The target was the plasmid stabilization system protein ParE from Hyphomicrobiales.

Target sequence: MKVTVSPDAREYITTEGRYLRARHPGAARQFLDDVKKLRQALSQFPEMGRQTDEMPAPGVLRFVMGSYLVDYEVGEDEVVILKMRHGRQRPPSVEIEDDFDYEDDASRRFDGP

Starting nanobody, numbered sequentially along the chain: EVQLVESGGGLVQAGGSLRLSCAASGFTDVFYAIGWYRQAPGKQRVVVASIFSQDATYYPDSVKGRFTISRDNAKNTVYLQMNSLKPEDTAVYYCAKGDLPGPEVDHWGQGTQVTVSS

Predicted structure:
């Protein structure tokens, strides 16, 4: 089955890969390798993920890949990786209290640039 | 190292139930499935249940509704509950592990005999 990656998920993967490469090059390679394995595994076994209470849409499943949550949709002829994110790590927004987040905390999500 | 040790096989009358256990250890990633396979005399091994690392399951139609695979991660054990057993379920049952992507199975247990008498 064909596996495609949404623009949002692709941006996350690129950004996370770059972040890891700057700090832990071995971890960056492992992460990109895991993404490659994930796409190949989903091509073979689209149903290997689980339905989650957080995402009630039919046909949307989640696979937990280490610290990452991968949400994907199983269509008739393809699997679409919809979104990838950390399970619980960084605060999603600047807390109301005075977080020193200088840069684009308003753009948040690091989609900023 | 991967270790797979089956137990729970035996003789049971048709219509009865049996629960197989597989102590499964030695893997460190999430790209795998653990399955139960069976081999009847003179036949090839065929899958009867699979459980993925995150508990999604698969069953062929021949056993769907009668067999249930489950996992207890605290005990590193995978179970196969077999209900409404038929003489055609008589086989050696194997616990198996496969890496994803890749060959369906890369590690086999030793097998446990299940015999269903009429």
């Amino acid at each position: 089955m064909k596996v495609t990656v949404s623009p949002d998920a692709r941006e996350y993967i690129t950004t996370e890969g770059r972040y890891l490469r700057a700090r832990h090059p071995g971890a960056a390679r492992q992460f990109l390798d895991d993404v490659k394995k994930l796409r190949q595994a989903l091509s073979q076994f689209p149903e290997m993920g689980r339905q989650t209470d957080e995402m009630p849409a039919p046909g949307v499943l989640r696979f937990v890949m280490g610290s990452y949550l991968v949400d994907y949709e199983v269509g008739e002829d393809e699997v679409v990786i919809l979104k990838m994110r950390h399970g619980r790590q960084r605060p999603p927004s600047v807390e109301i209290e005075d977080d020193f987040d200088y840069e684009d905390d308003a753009s948040r999500r690091f989609d900023g640039p | 190292e991967v270790q797979l040790v089956e137990s729970g096989g035996g003789l049971v009358q048709a219509g009865g139930s049996l629960r197989l256990s597989c102590a499964a250890s030695g893997f460190t990633d999430v790209f795998y499935a653990i399955g139960w396979y069976r081999q009847a005399p003179g036949k090839q091994r065929v899958v009867v249940a699979s459980i993925f690392s995150q508990d999604a399951t698969y069953y062929p139609d021949s056993v769907k509704g009668r067999f249930t695979i489950s996992r207890d991660n605290a005990k590193n054990t995978v179970y196969l509950q077999m209900n409404s057993l038929k003489p055609e379920d008589t086989a050696v049952y194997y616990c198996a592990k496969g890496d994803l992507p890749g060959p369906e199975v890369d590690h086999w247990g030793q097998g446990t005999q299940v015999t269903v008498s009429s």

All structures and effects on binding described here were predicted by computer, and none was measured experimentally.

## Trial 1: G102S

G102S, in the nanobody's CDR3, came out ahead of the starting design in the prediction and became the current lead. The glycine had only grazed target Q44, and the serine made similarly faint contact with target F45. These contacts did not explain the gain, although serine may have helped by limiting the loop's flexibility.

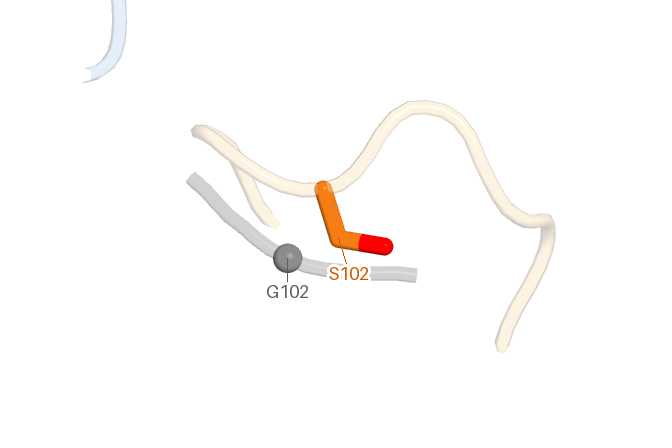
G102S, with no target residue near enough to draw; close-ups show the old side chain in gray, the new one in orange and target residues in blue. Throughout, dashed lines are the polar contacts of just the one model drawn; the text counts only contacts that most of the models share.

## Trial 2: A56G

The CDR2 change A56G was a predicted loss against the current lead. The alanine had rested against target M48, whereas glycine only skimmed target E47, M48 and G49, and the nanobody shifted position. Removing the methyl group probably cost a small hydrophobic contact.

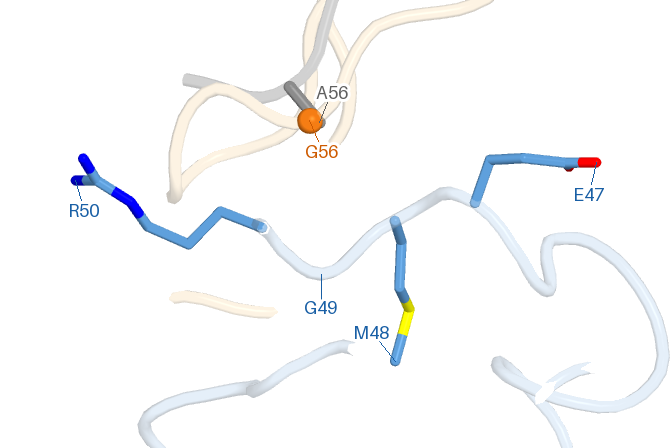
A56G beside target E47, M48, G49 and R50.

## Trial 3: L100D

L100D, in CDR3, was predicted to be severely damaging. Leucine had lain against target A41 and F45, but with aspartate the nanobody could not be placed reliably on ParE. A short, charged side chain was presumably a poor match for this nonpolar surface, which offered little to replace the water around a carboxylate.

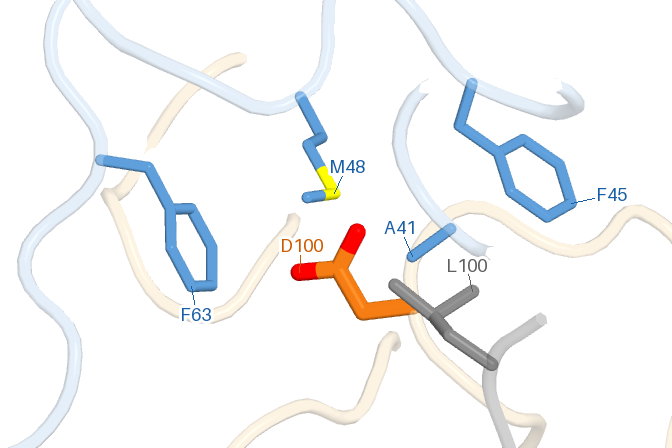
L100D superimposed on the current lead's pose, with target A41, F45, M48 and F63.

## Trial 4: L100M

At the same position, L100M came out far behind in the prediction. Leucine's fit against target A41 and F45 gave way to an uncertain binding arrangement. Methionine is also hydrophobic, but unbranched and more flexible, which suggested that the site depended on shape as well as nonpolar character.

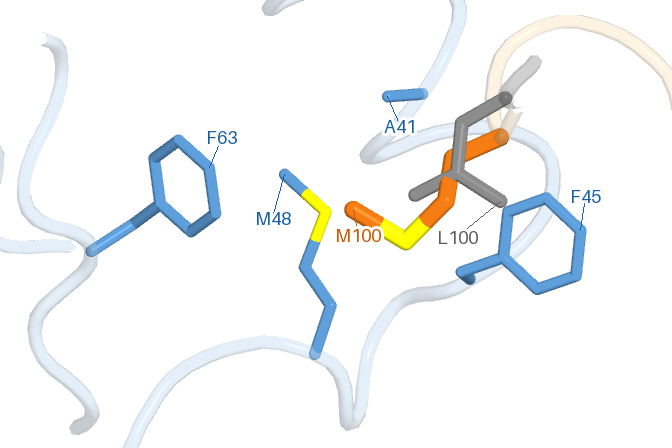
L100M among target A41, F45, M48 and F63.

## Trial 5: F52N

F52N, in CDR2, brought a large predicted loss. The phenylalanine had pressed against target F45 and M48, and no dependable complex emerged with asparagine. A small polar amide probably could not cover these hydrophobic side chains as the aromatic ring had.

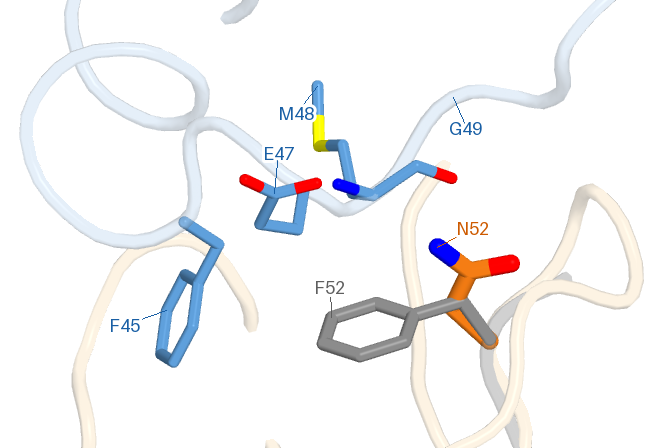
F52N overlaid on the current lead's pose, near target F45, E47, M48 and G49.

## Trial 6: P101G

The prediction put the CDR3 change P101G far behind the current lead. Proline had sat against Q40 and A41 on a target helix, while the glycine variant had no well-defined placement. Glycine removed both the contacting ring and its restraint on the backbone, and either could have mattered.

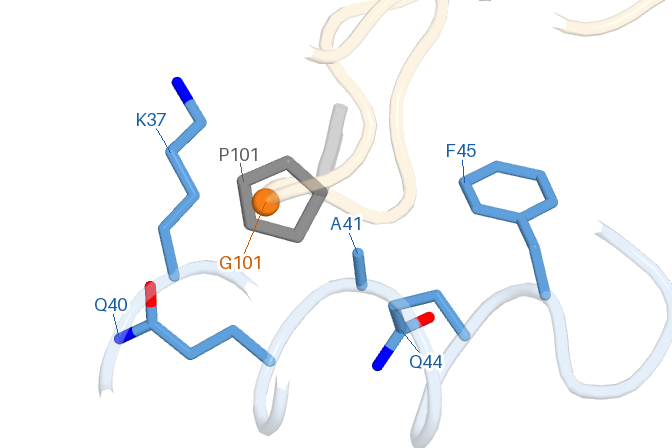
P101G facing target K37, Q40, A41, Q44 and F45.

## Trial 7: Q54E

Q54E, in CDR2, was predicted to be highly damaging. Glutamine had contacted target F63 and V64, with a hydrogen bond to the V64 backbone and a backbone hydrogen bond with target R50. The variant could not be positioned with confidence. Glutamate has nearly the same shape, so its negative charge or its lack of a side-chain hydrogen bond donor was the likely cause.

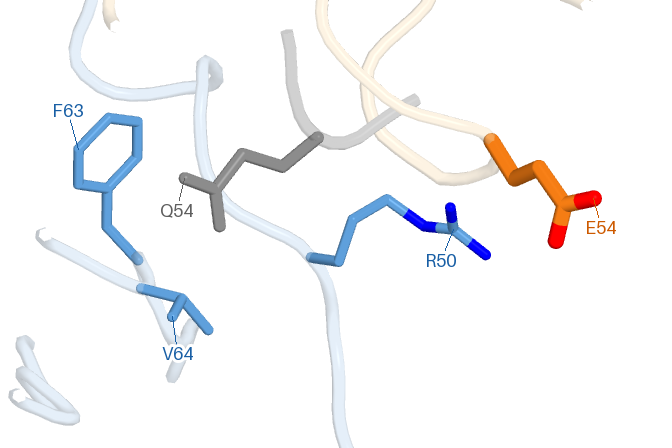
L-glutamate from Q54E laid onto the current lead's pose, with target R50, F63 and V64.

## Trial 8: L100E

Back in CDR3, L100E produced a large predicted loss. Where leucine had covered target A41 and F45, glutamate left the complex poorly defined. Its extra length over aspartate did not rescue an acidic residue here, consistent with a preference for a nonpolar side chain of leucine's shape.

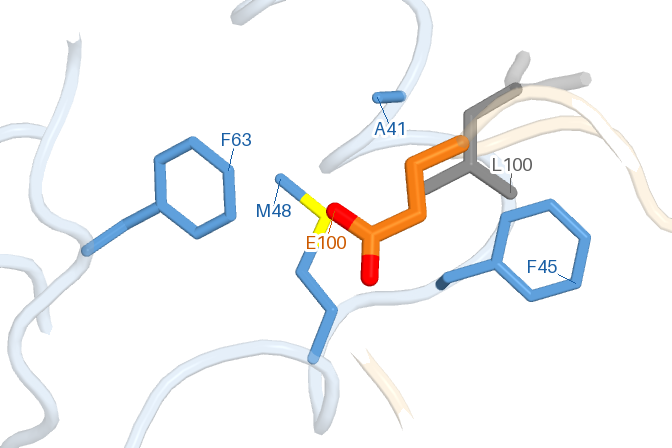
L100E superimposed on the current lead's pose, beside target A41, F45, M48 and F63.

## Trial 9: Y58K

Y58K, in CDR2, was predicted to be advantageous, making G102S/Y58K the current lead. Tyrosine had made no consistent contact with ParE. Lysine lay along target E47 and formed a salt bridge with it, and binder F52 also gained contact with E47. The benefit plausibly came from placing a long, positively charged side chain within reach of this acidic loop residue.

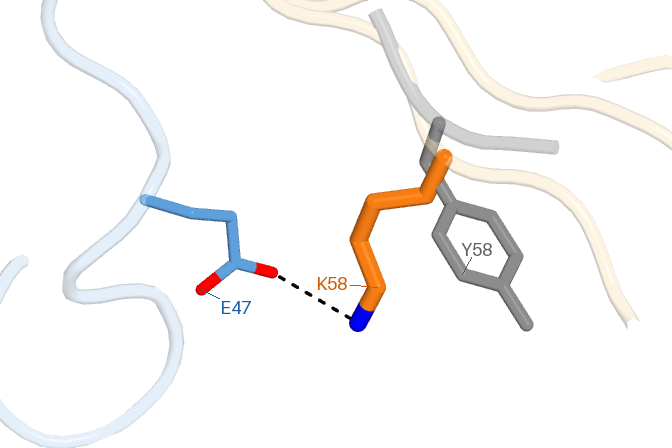
Y58K next to target E47.

## Trial 10: Q54I

Q54I fell far behind the updated lead in the prediction. Glutamine had still been touching target F63 and V64 and hydrogen bonding to the V64 backbone, but isoleucine yielded no reliable binding geometry. Its branched hydrocarbon side chain could not form that bond, and nonpolar contact was apparently no substitute.

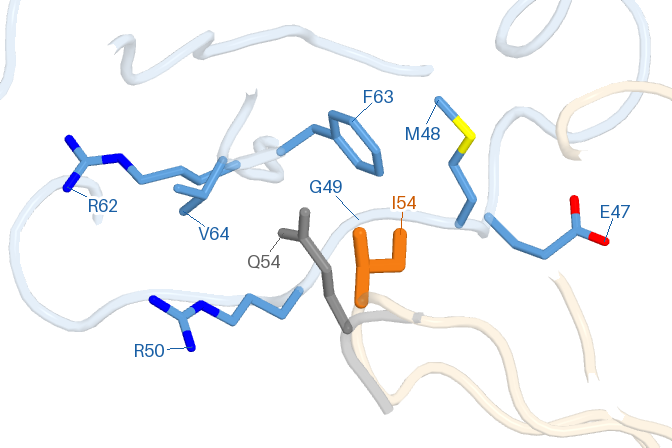
Q54I overlaid on the current lead's pose, with target E47, M48, G49, R50, R62, F63 and V64.

## Trial 11: P101G

Repeated in the presence of binder K58, P101G was again a predicted loss, though a smaller one. Proline's contacts with target Q40 and A41 dwindled to a glancing touch on Q40. The added salt bridge may have helped hold the nanobody in place this time, but proline was preferred in both backgrounds and was retained.

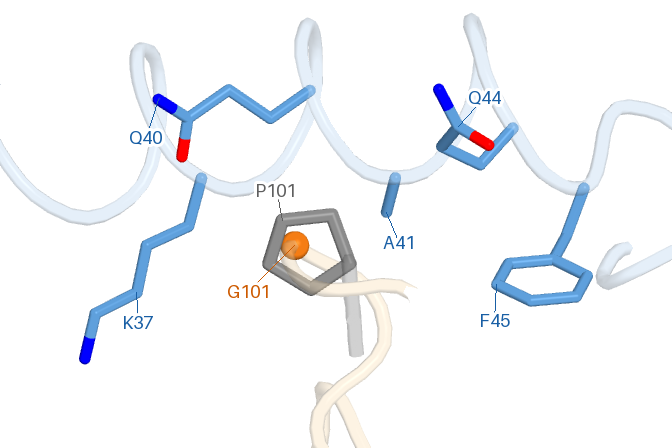
P101G in the G102S/Y58K background, with target K37, Q40, A41, Q44 and F45.

## Trial 12: S53Y

The CDR2 change S53Y was predicted to be very damaging. Serine had only brushed target F63, yet with tyrosine the nanobody's placement became uncertain. There was little direct contact to lose, so the bulky ring may instead have crowded the interface or disturbed its binder neighbors F52 and Q54.

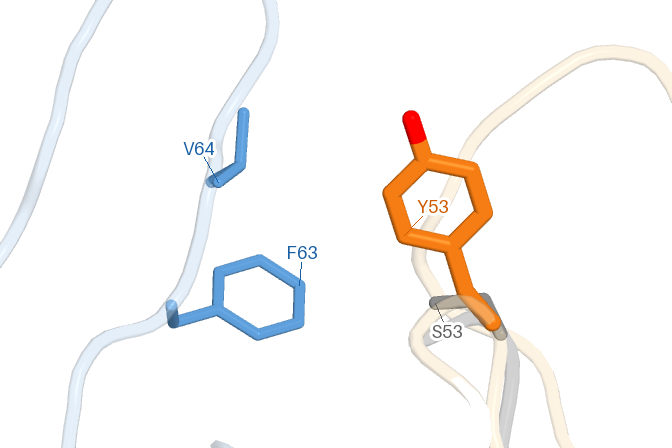
S53Y near target F63 and V64.

## Trial 13: F52K

With F52K, the design came out far behind in the prediction. The ring had lain against target F45, E47 and M48, and lysine gave no trustworthy arrangement despite the nearby acidic residue. Together with F52N, this suggested that the position needed a broad hydrophobic face more than a complementary charge.

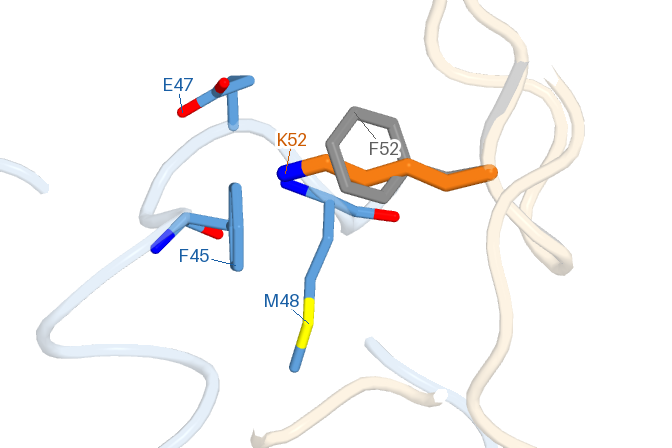
F52K laid onto the current lead's pose, with target F45, E47 and M48.

## Trial 14: Q54G

Q54G caused a large predicted loss. Glycine gave up the hydrogen bond to target V64 and only grazed target M48, R50 and F63. As the nanobody moved, binder D29 lost its salt bridge to target K37, binder F52 left target E47, and binder V30 traded target F63 for M65. As with Q54E and Q54I, the result pointed to the glutamine amide as an anchor that helped orient the binder.

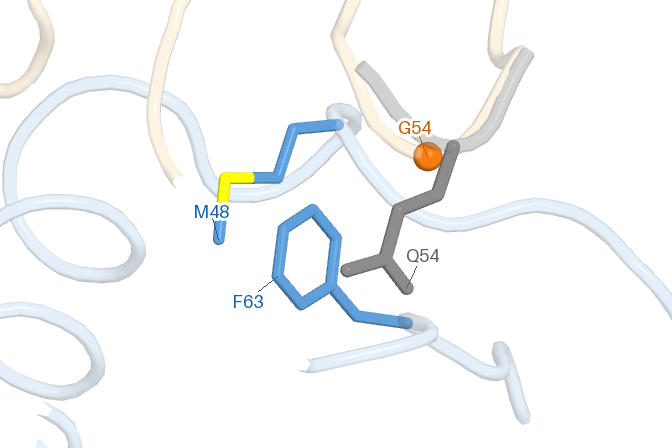
Q54G with target M48 and F63, the earlier binder superimposed on the variant's pose.

## Trial 15: P103G

P103G, in CDR3, brought a large predicted gain, and G102S/Y58K/P103G became the current lead. The position itself stayed marginal: proline had skimmed target F45, and glycine skimmed target Q44 and F45. However, the nanobody settled differently. Binder L100 reached target M48, while binder P101 gained contact with target K37 and a backbone hydrogen bond with target Q44. Binder A56 drew back from target M48. Releasing proline's backbone constraint probably let the neighboring loop residues fit more closely.

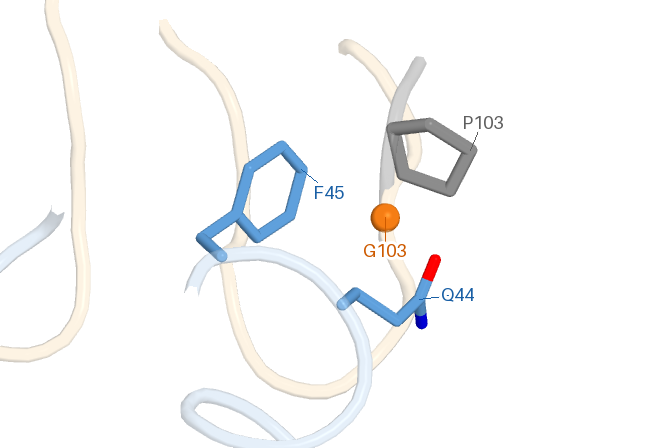
P103G beside target Q44 and F45.

## Trial 16: D29Q

In CDR1, D29Q was predicted to be strongly damaging. Aspartate had formed a salt bridge with target K37, whereas neutral glutamine found no lasting partner. In the shifted complex, binder L100 lost target A41 and M48, and binder P101 lost target K37. New contacts from binder F31 and P101 to target A41, and from binder A56 to target M48, did not compensate. The charge pair seemed to help keep the wider interface aligned.

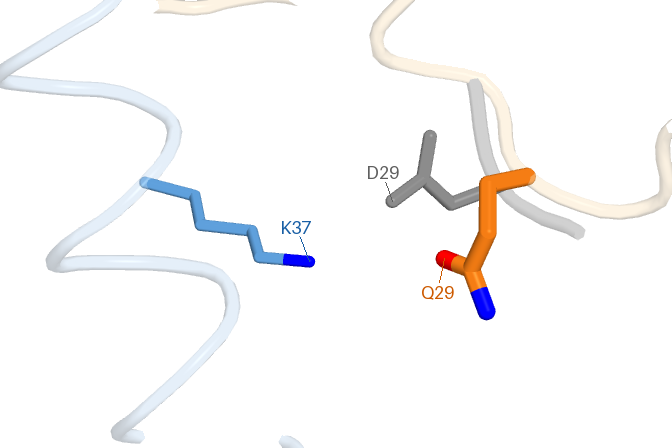
D29Q next to target K37.

## Trial 17: F31E

F31E, also in CDR1, came out far behind in the prediction. Phenylalanine had nestled among target D34, K37, L38, F63 and M65, spanning helix and strand, and glutamate kept only K37 and F63. The nanobody shifted, losing its D29 salt bridge and the contacts of binder V30 with target F63 and binder P101 with target Q40. A carboxylate was probably ill suited to this largely hydrophobic site, particularly beside the target's acidic D34.

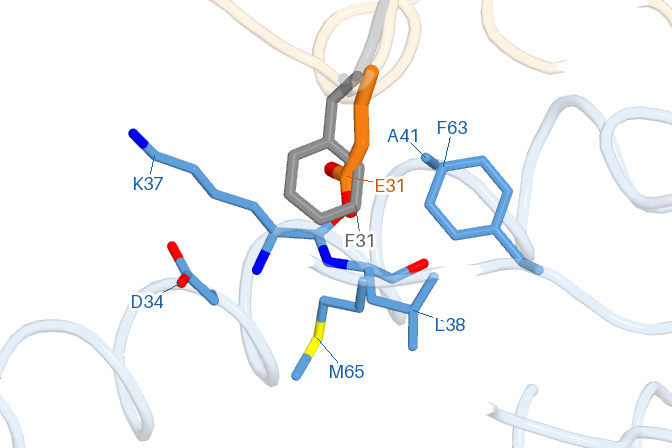
F31E among target D34, K37, L38, A41, F63 and M65.

## Trial 18: A56K

The CDR2 change A56K was a predicted loss. Like alanine in the current lead, lysine only brushed target E47, M48 and G49, and it formed no salt bridge. Meanwhile, binder F52 lost contact with target E47, and binder L100 with target M48. Taken with A56G, this suggested that a small side chain best supported the surrounding contacts.

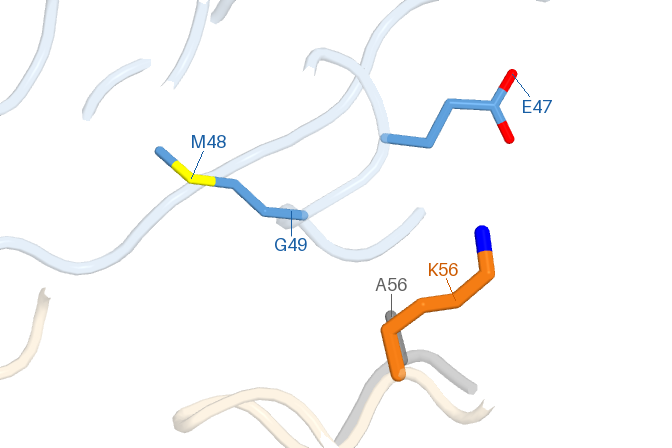
A56K beside target E47, M48 and G49.

## Trial 19: L100F

L100F was predicted to be severely damaging. Phenylalanine kept leucine's contacts with target A41 and F45 but lost M48, and the nanobody moved. Binder D29 lost its salt bridge, and binder F52 parted from target E47 and M48. Binder V30, F31 and A56 gained target M65, A41 and F45, respectively, without offsetting the loss. The larger ring probably displaced its neighbors, again implying that leucine's shape mattered.

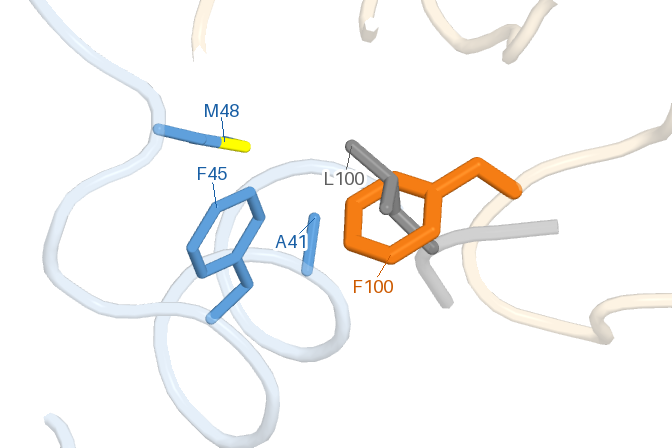
L100F with target A41, F45 and M48.

## The final design and what ParE favored

The best design was G102S/Y58K/P103G, which came out far ahead of the starting nanobody in the prediction and had a confidently modelled interface.

Final sequence: EVQLVESGGGLVQAGGSLRLSCAASGFTDVFYAIGWYRQAPGKQRVVVASIFSQDATKYPDSVKGRFTISRDNAKNTVYLQMNSLKPEDTAVYYCAKGDLPSGEVDHWGQGTQVTVSS

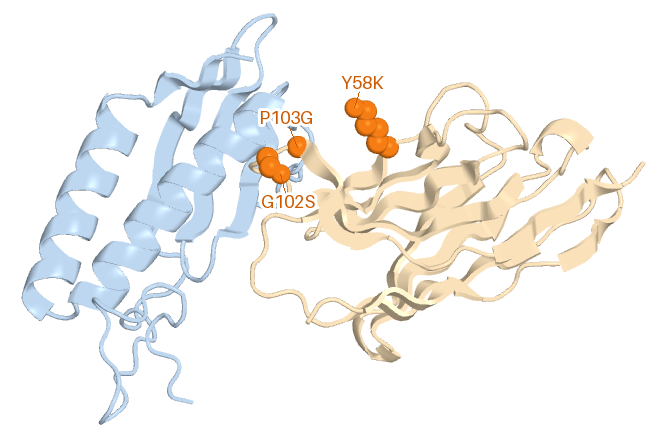
The final complex, with ParE in pale blue, the nanobody in pale orange and the changes G102S/Y58K/P103G as orange spheres.

The predictions favored a closely fitted hydrophobic core drawn from all three CDRs. Binder F31 supplied an aromatic ring against target L38, F63 and M65, with binder V30 alongside on F63. Binder F52 supplied another against target F45 and M48. At binder position 100, leucine suited target A41, F45 and M48 better than any replacement tried, and binder P101 rested on the helix at target K37 and Q40.

Around this core, the predictions favored specific polar partners: an acidic residue at binder 29 for target K37, a lysine at binder 58 for target E47, and a glutamine at binder 54 for the backbone of target V64. In CDR3 they preferred proline at 101, serine at 102 and glycine at 103, a combination in which binder P101 and S102 formed backbone hydrogen bonds with target Q44.

The changes to avoid, by these predictions, were charged or polar residues at the binder's core positions 31, 52 and 100, and even differently shaped hydrophobic residues at 100. Also disfavored were removing the charge at 29, the amide at 54 or the ring at 101, adding bulk at 53, and replacing alanine at 56 with either glycine or lysine.